The target was a DUF86 domain-containing protein from Desulfovibrionales.

Target sequence: MTRDGISRRVVADRVQWVETMLEKIRELPIENRDEFFADSRNALACESCLRRALEALLDLGRHILAKKFRRAVEEYKEIGPALAKEQVITESQAQLFRIMAGYRNRMVHFYHDVSDEEIRTICTDHLGDIVLVLESLKRWLRDQLHGSDSAV

Starting minibinder sequence: MSGIIREIYRIASENMDLKELSKAMGALDAALFKVADANEKAAAKDPESKEAKELIGLLQFLFDTFEAVEAVVKEKV

This is the structural model for those sequences.
């Protein structure tokens, strides 16, 4: 086994990035539809912060798979299921993570047709899902890093 | 289920344009999130419950449907 175990610096950086992006989303008037759409910059900010949060969360999951389990996944949608197979997260959390991966891919690859209303709805109704998956990863990492800081 | 998913692919491929397909993917994502939220609540109480297991089955059907529509989009671009 190598010294290529999970990097504390990468973990801290990715966790901080997700939390910062979620904080920025919560500072926007996402719960007041009229106020939200009164300034077109709100939807742009939500889209950017949501995409960046999802990418950081997915990259954290990929880091865990690569460094702890030596599993390279080809697509974002594979990260959640692979983490559940390794018992890092639950099956239900893996389903949420798989949906998040698909949504990130739509935001990046499919024809700019994710509407501002859809973005606002995700940010209003489903930020809790992002928090849930992040907290599950943080809990697992805390347990691993307390017990394995010495070289794994 | 593969038969049903193959028929969804055929119908979408023959009858829907890229704009309609994109809207269908958005609607499927919204459904996926809502069913996944329900599944998480049920699984938090009892992951072996009938309800948690049935919701996973529904999620799998919705994922398969989404992937079929996505495949149509990829074919048309």
């Amino acid at each position: 086994m190598t010294r290529d175990g999970i990097s504390r610096r990468v973990v801290a950086d990715r966790v901080q990035w997700v939390e910062t992006m979620l904080e920025k989303i919560r500072e926007l008037p996402i719960e007041n539809r009229d106020e939200f759409f009164a300034d077109s910059r709100n939807a742009l900010a939500c889209e950017s912060c949501l995409r960046r949060a999802l990418e950081a969360l997915l990259d954290l999951g990929r880091h865990i798979l690569a460094k702890k389990f030596r599993r390279a996944v080809e697509e974002y949608k594979e990260i959640g299921p692979a983490l559940a197979k390794e018992q890092v997260i639950t099956e239900s959390q893996a389903q949420l993570f798989r949906i998040m991966a698909g949504y990130r891919n739509r935001m990046v690859h499919f024809y700019h047709d994710v509407s501002d209303e859809e973005i606002r709805t995700i940010c209003t109704d489903h930020l809790g899902d992002i928090v849930l998956v992040l907290e599950s990863l943080k809990r697992w990492l805390r347990d691993q890093l307390h017990g394995s800081d010495s070289a794994v | 289920m593969s038969g049903i998913i193959r028929e969804i692919y055929r119908i979408a491929s023959e009858n829907m344009d890229l704009k309609e397909l994109s809207k269908a993917m958005g609607a499927l994502d919204a459904a996926l999130f809502k069913v996944a939220d329900a599944n998480e609540k049920a699984a938090a109480k009892d992951p072996e419950s009938k309800e948690a297991k049935e919701l996973i089955g529904l999620l799998q059907f919705l994922f398969d449907t989404f992937e079929a529509v996505e495949a149509v989009v990829k074919e048309k671009v």

All structures and mutation effects were inferred from computational predictions, and none was measured.

The binder variant p.Phe33His/p.Gln60Tyr/p.Glu70Val was predicted to be very harmful relative to the starting design. Phe33, on binder helix 2, had rested against target Ile99, Tyr103, Ile122 and His126, whereas binder Gln60 and Glu70 had only grazed the target. The variant could not be placed reliably. A smaller, more polar ring may have suited this largely hydrophobic patch poorly, although that mutation was not isolated.

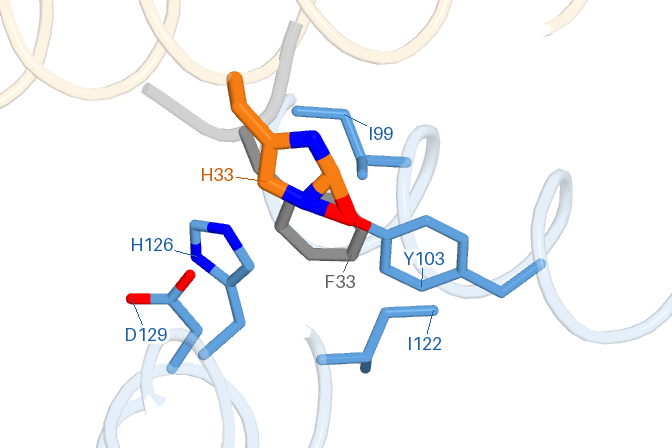
The p.Phe33His site with target Ile99, Tyr103, Ile122 and His126 (old side chain gray, new orange, target residues blue). Throughout, dashed lines are the polar contacts of just the one model drawn; the text follows the consensus of the predictions, so the two can differ.

Predicted binding was greatly reduced by p.Lys34Tyr/p.Asn39Leu/p.Ala43Gln. These helix 2 positions had scarcely reached the target. Now binder Tyr34 hydrogen-bonded to target Asp125, while binder Leu39 and Gln43 engaged target Ser92. The added contacts did not explain the decline.

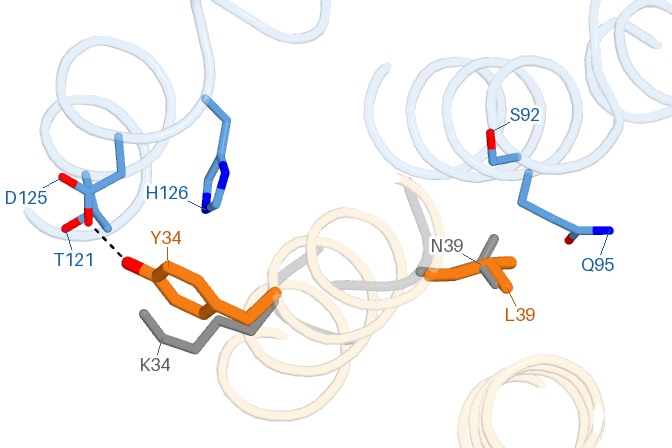
The p.Lys34Tyr/p.Asn39Leu sites with target Ser92, Asp125 and His126.

The single mutation p.Asp37Met was predicted to be helpful. Binder Asp37 had hydrogen-bonded to target His126 but lay near the negatively charged target Asp129. Methionine gave up that bond and packed against target Leu96, Asp129 and Leu132, plausibly relieving repulsion while adding nonpolar contact. This variant became the best design so far.

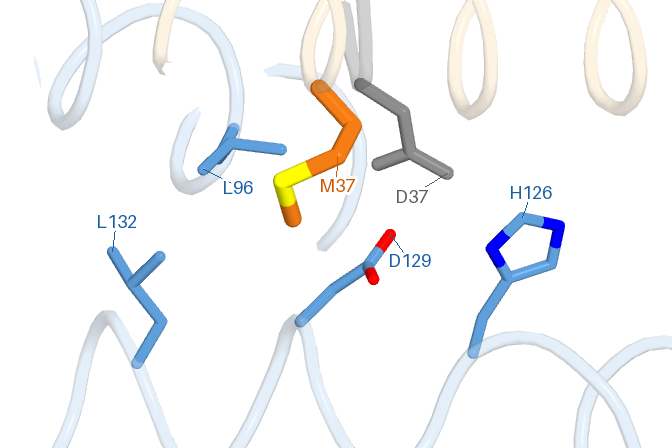
The p.Asp37Met site with target Leu96, His126, Asp129 and Leu132.

On that background, p.Asp29Ala/p.Phe63Trp had a strongly negative predicted effect. Binder Ala29 still touched target Tyr103 but lacked the aspartate's salt bridge to target Arg106. On helix 3, binder Trp63 stayed against target Arg98 and Ile99 and added a hydrogen bond to target Gln95. The missing bridge, the bulkier ring or the accompanying loss of packing on target Ile122 and Leu132 could have been responsible.

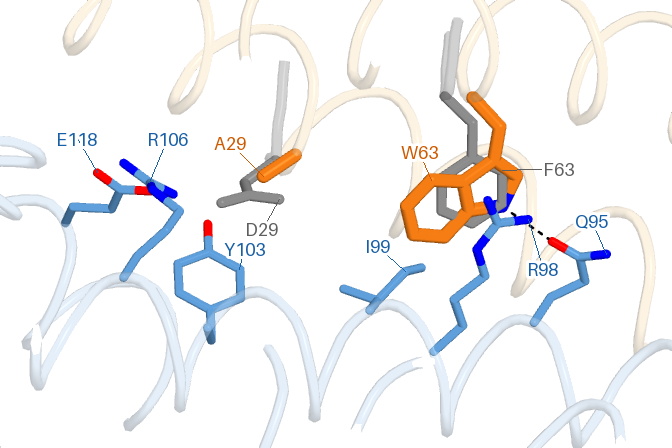
The p.Asp29Ala/p.Phe63Trp sites with target Gln95, Arg98, Tyr103 and Arg106.

With p.Asp29Met/p.Phe33Trp/p.Met37Lys, predicted binding was essentially unchanged. Binder Met29 traded the bridge to target Arg106 for broader packing across target Ile99, Gly102 and Tyr103. Binder Trp33 kept much of the aromatic packing and hydrogen-bonded to target His126 and Asp129, while binder Lys37 formed a salt bridge with that same aspartate. Gains and losses may have cancelled, and the variant was not retained.

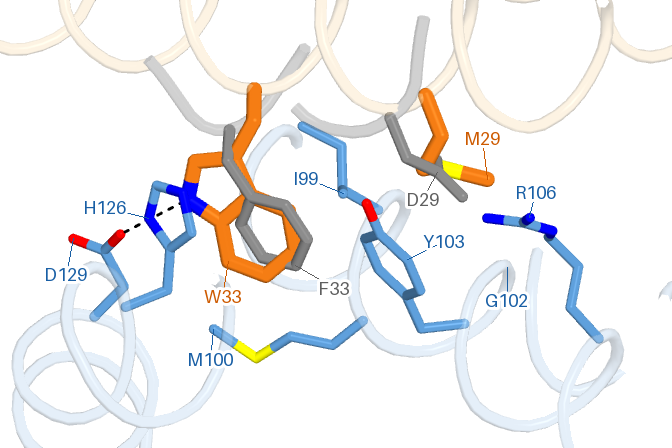
The p.Asp29Met/p.Phe33Trp sites with target Ile99, Tyr103, Arg106, His126 and Asp129.

The charge-preserving pair p.Lys34Arg/p.Lys74Arg was predicted to be harmful. Binder residue 34 lost its marginal contact with target His126, and binder residue 74 remained against target Tyr111. Elsewhere, binder Ser22 lost a hydrogen bond to the backbone of target His112. These small shifts offered no clear explanation.

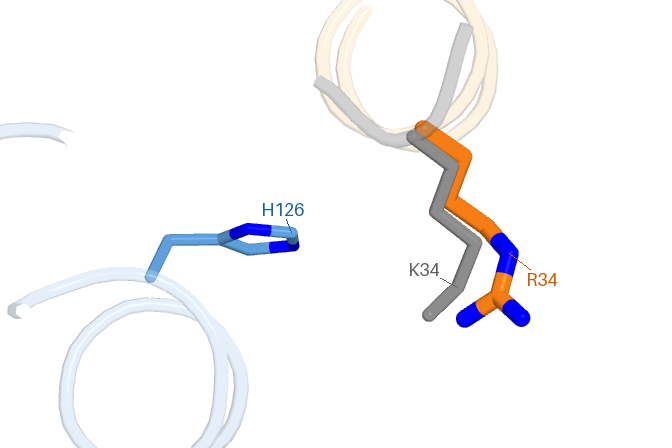
The p.Lys34Arg site with target His126.

For p.Phe33His/p.Asn39Lys, the predicted effect was strongly negative, and no dependable binding arrangement emerged. Binder Asn39 had only brushed target Ser92, whereas binder Phe33 had been extensively packed. A repeated decline with histidine suggested that position 33 needed a larger, more hydrophobic ring.

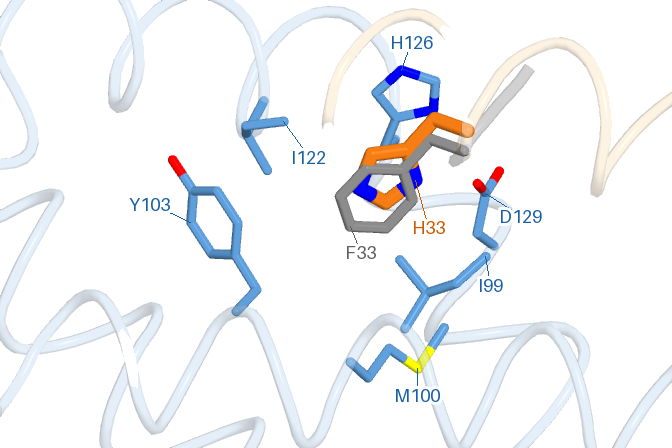
The p.Phe33His site, overlaid on the earlier design's pose, with target Ile99, Tyr103, Ile122 and His126.

Combining p.Met25Leu/p.Phe33Lys/p.Met37Asn sharply reduced predicted binding and left the binder's position uncertain. Binder Met25 had lain against target Arg106 and His112, and binder Met37 had reached target Leu96 and Leu132. Replacing binder Phe33 with a charged residue beside target Ile99 and Ile122 was a likely cost, though inseparable from the other changes.

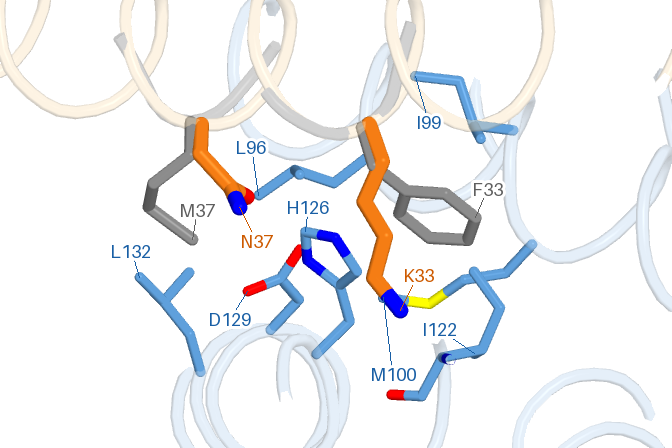
The p.Phe33Lys/p.Met37Asn sites, overlaid on the earlier design's pose, with target Leu96, Ile99, Ile122 and Asp129.

The variant p.Met25Leu/p.Gly26Ala had a negative predicted effect. Binder Leu25 made only glancing contact with target Arg106 and His112, and binder Ala26, like the glycine, hardly reached target Arg106 and Glu118. Binder Asp29 also lost its packing on target Tyr103, as did binder Met37 on target Leu132, suggesting a shift in how helix 2 sat.

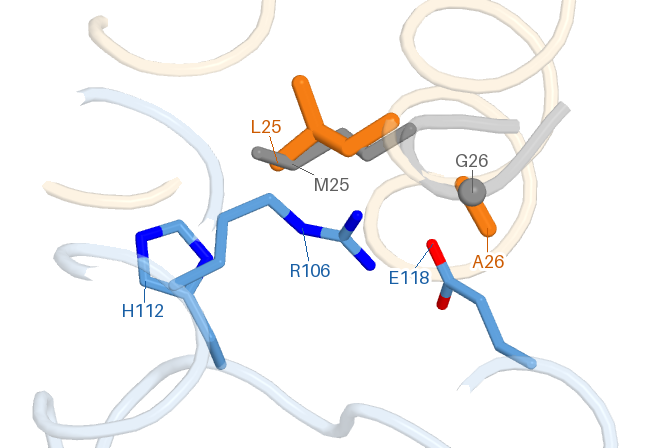
The p.Met25Leu/p.Gly26Ala sites with target Arg106, His112 and Glu118.

Together, p.Gly26Ala/p.Ala36Leu/p.Glu40Lys were predicted to be very harmful. Binder Ala36 had fitted against target Leu96, and binder Glu40 had hydrogen-bonded to target Ser92 and touched target Leu132. Crowding at binder position 26 or 36, or the charge reversal at 40, might have mattered, but there was no trustworthy complex to inspect.

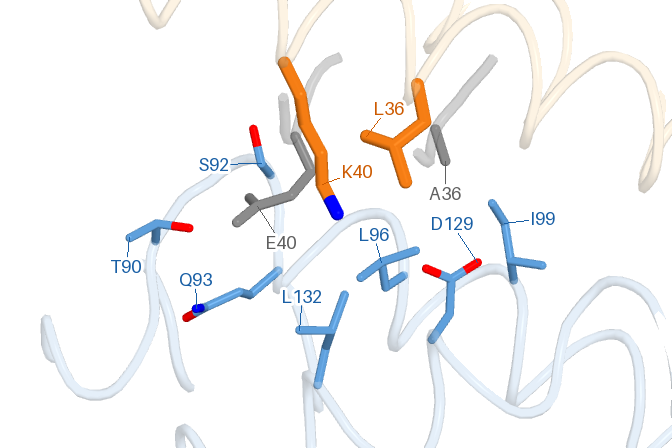
The p.Ala36Leu/p.Glu40Lys sites with target Ser92, Leu96 and Leu132.

Predicted binding also fell steeply with p.Glu40Lys/p.Phe63Leu/p.Val73Ser. Besides reversing a charge, this variant shrank helix 3 side chains that had packed against target Arg98 and Ile99 (binder Phe63) and target Tyr111 (binder Val73). Its placement was unresolved, so the cause remained open.

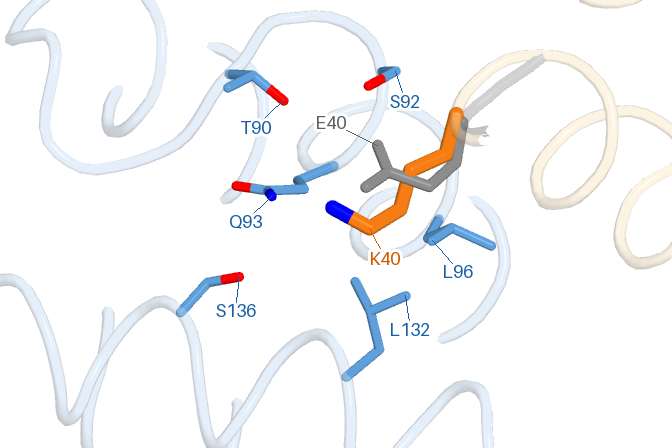
The p.Glu40Lys site, overlaid on the earlier design's pose, with target Ser92, Gln93, Leu96 and Leu132.

The predicted effect of p.Glu40Asn/p.Glu70Lys was strongly negative, again without a reliable complex. The shorter, polar binder Asn40 may have matched the surface around target Leu132 poorly. Alternatively, lysine may have disrupted the hydrogen bond and packing between binder Glu70 and target His112.

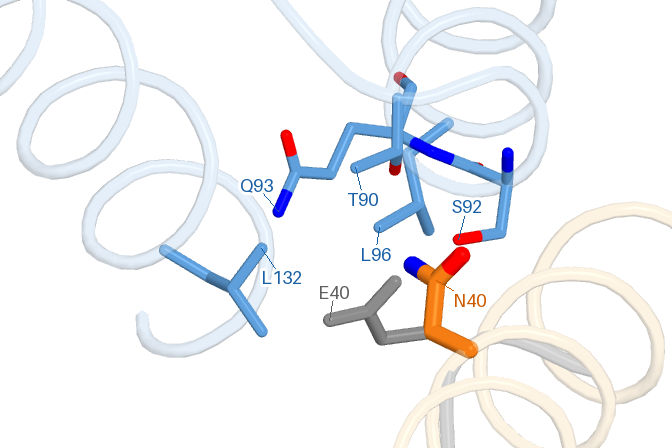
The p.Glu40Asn site, overlaid on the earlier design's pose, with target Ser92, Leu96 and Leu132.

Introducing p.Gly26Ser/p.Lys74Arg reduced predicted binding. Binder Ser26 gained hydrogen bonds to target Arg106 and Glu118, but binder Arg74 only skimmed target Tyr111, and binder Met37 lost contact with target Leu132. The new bonds, which would have to compete with water, may not have repaid the lost packing.

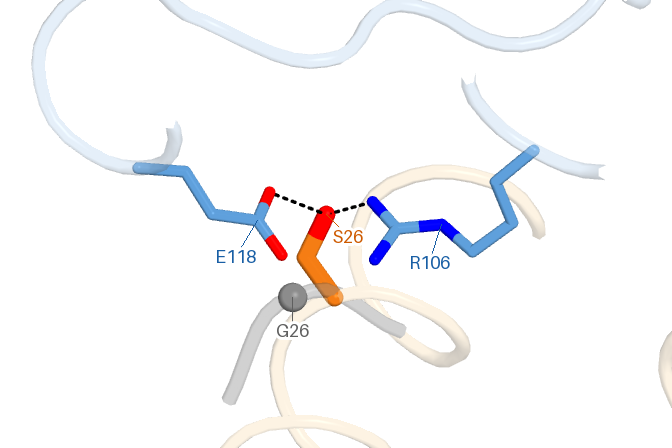
The p.Gly26Ser site with target Arg106 and Glu118.

Alone, p.Met25Leu was predicted to be harmless, but it brought no gain and was not kept. Leucine still packed against target Arg106, though no longer against target His112. This implicated the alanine, alone or in combination, in the earlier decline with p.Met25Leu/p.Gly26Ala.

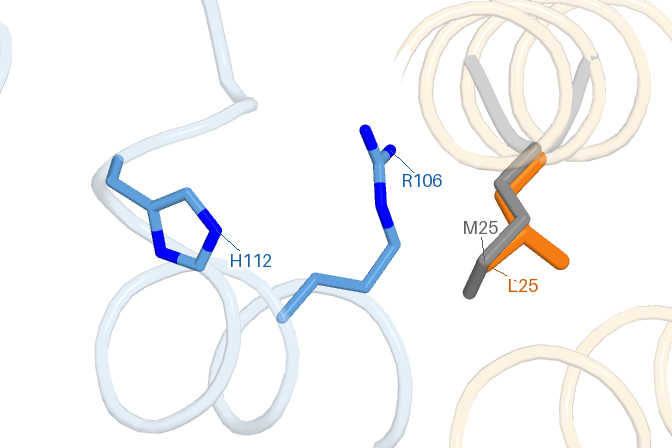
The p.Met25Leu site with target Arg106 and His112.

With p.Ala30Ile/p.Met37Ser, predicted binding was improved. Binder Ala30 had made no stable contact, whereas isoleucine reached target Thr121 and Ile122, plausibly extending the hydrophobic patch beside binder Phe33. Binder Ser37 exchanged methionine's packing for a hydrogen bond to target Asp129, and binder Lys34 gained a salt bridge to target Asp125. Either mutation could have contributed, and both were carried into the new best design so far.

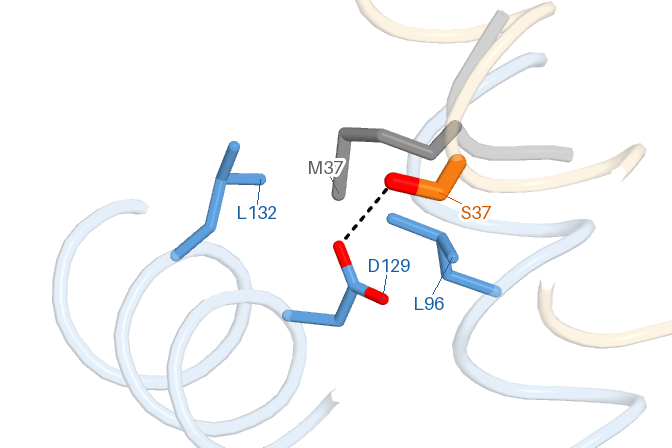
The p.Met37Ser site with target Leu96, Asp129 and Leu132.

Added to that design, p.Met25Leu/p.Glu40Val/p.Phe63Met had a positive predicted effect and was retained. Binder Val40 kept the glutamate's packing on target Ser92, Leu96 and Leu132 and also reached target Gln93. Binder Leu25 preserved contact with target Arg106 and His112, while binder Met63 kept target Arg98 but lost target Ile99. A nonpolar valine probably suited the target leucines better than a carboxylate, although its contribution was not isolated.

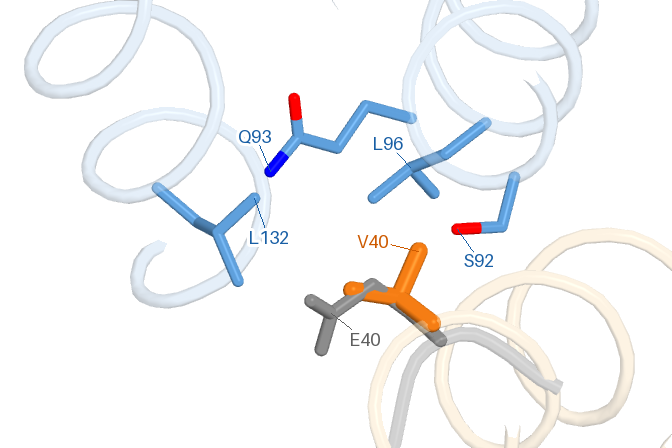
The p.Glu40Val site with target Ser92, Gln93, Leu96 and Leu132.

The best design overall thus carried p.Met25Leu/p.Ala30Ile/p.Asp37Ser/p.Glu40Val/p.Phe63Met. Its predicted binding was greatly improved over the start, and its interface was modelled with confidence.

Final sequence: MSGIIREIYRIASENMDLKELSKALGALDIALFKVASANVKAAAKDPESKEAKELIGLLQFLMDTFEAVEAVVKEKV

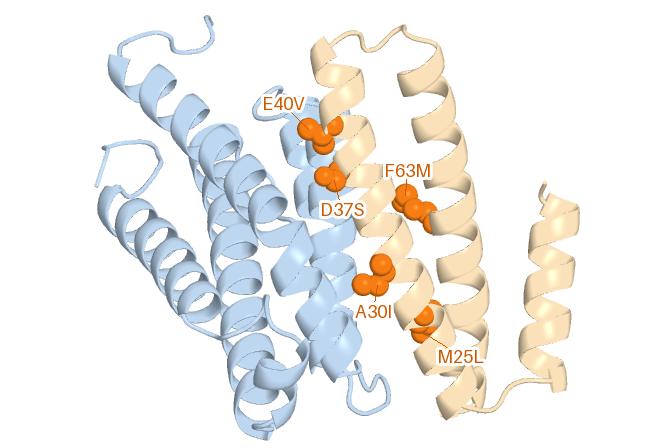
The final complex, with the target pale blue, the binder pale orange and side chains differing from the start as orange spheres.

Overall, the predictions favored a hydrophobic face on binder helix 2, centered on a large aromatic residue at position 33 against target Ile99, Met100, Tyr103, Ile122 and His126. Around it, binder Ile30 met target Thr121 and Ile122, binder Leu32 met target Ile99, and the compact binder Ala36 and Val40 covered target Leu96. At binder position 37, facing target Asp129, neutral methionine or serine was preferred to aspartate. Target Arg106 accepted methionine or leucine at binder position 25 and a salt bridge from binder Asp29, which appeared replaceable when other contacts were added. On binder helix 3, Leu59, Met63, Phe66 and Val73 supplied nonpolar packing, while Glu67 and Glu70 paired with target Arg98 and Lys77, respectively.

The predictions disfavored binder variants carrying histidine or lysine at 33, lysine or asparagine at 40, alanine or serine in place of Gly26, or arginine at 74, although each was tested only alongside other mutations. Extra hydrogen bonds were not in themselves a reliable route to better predicted binding.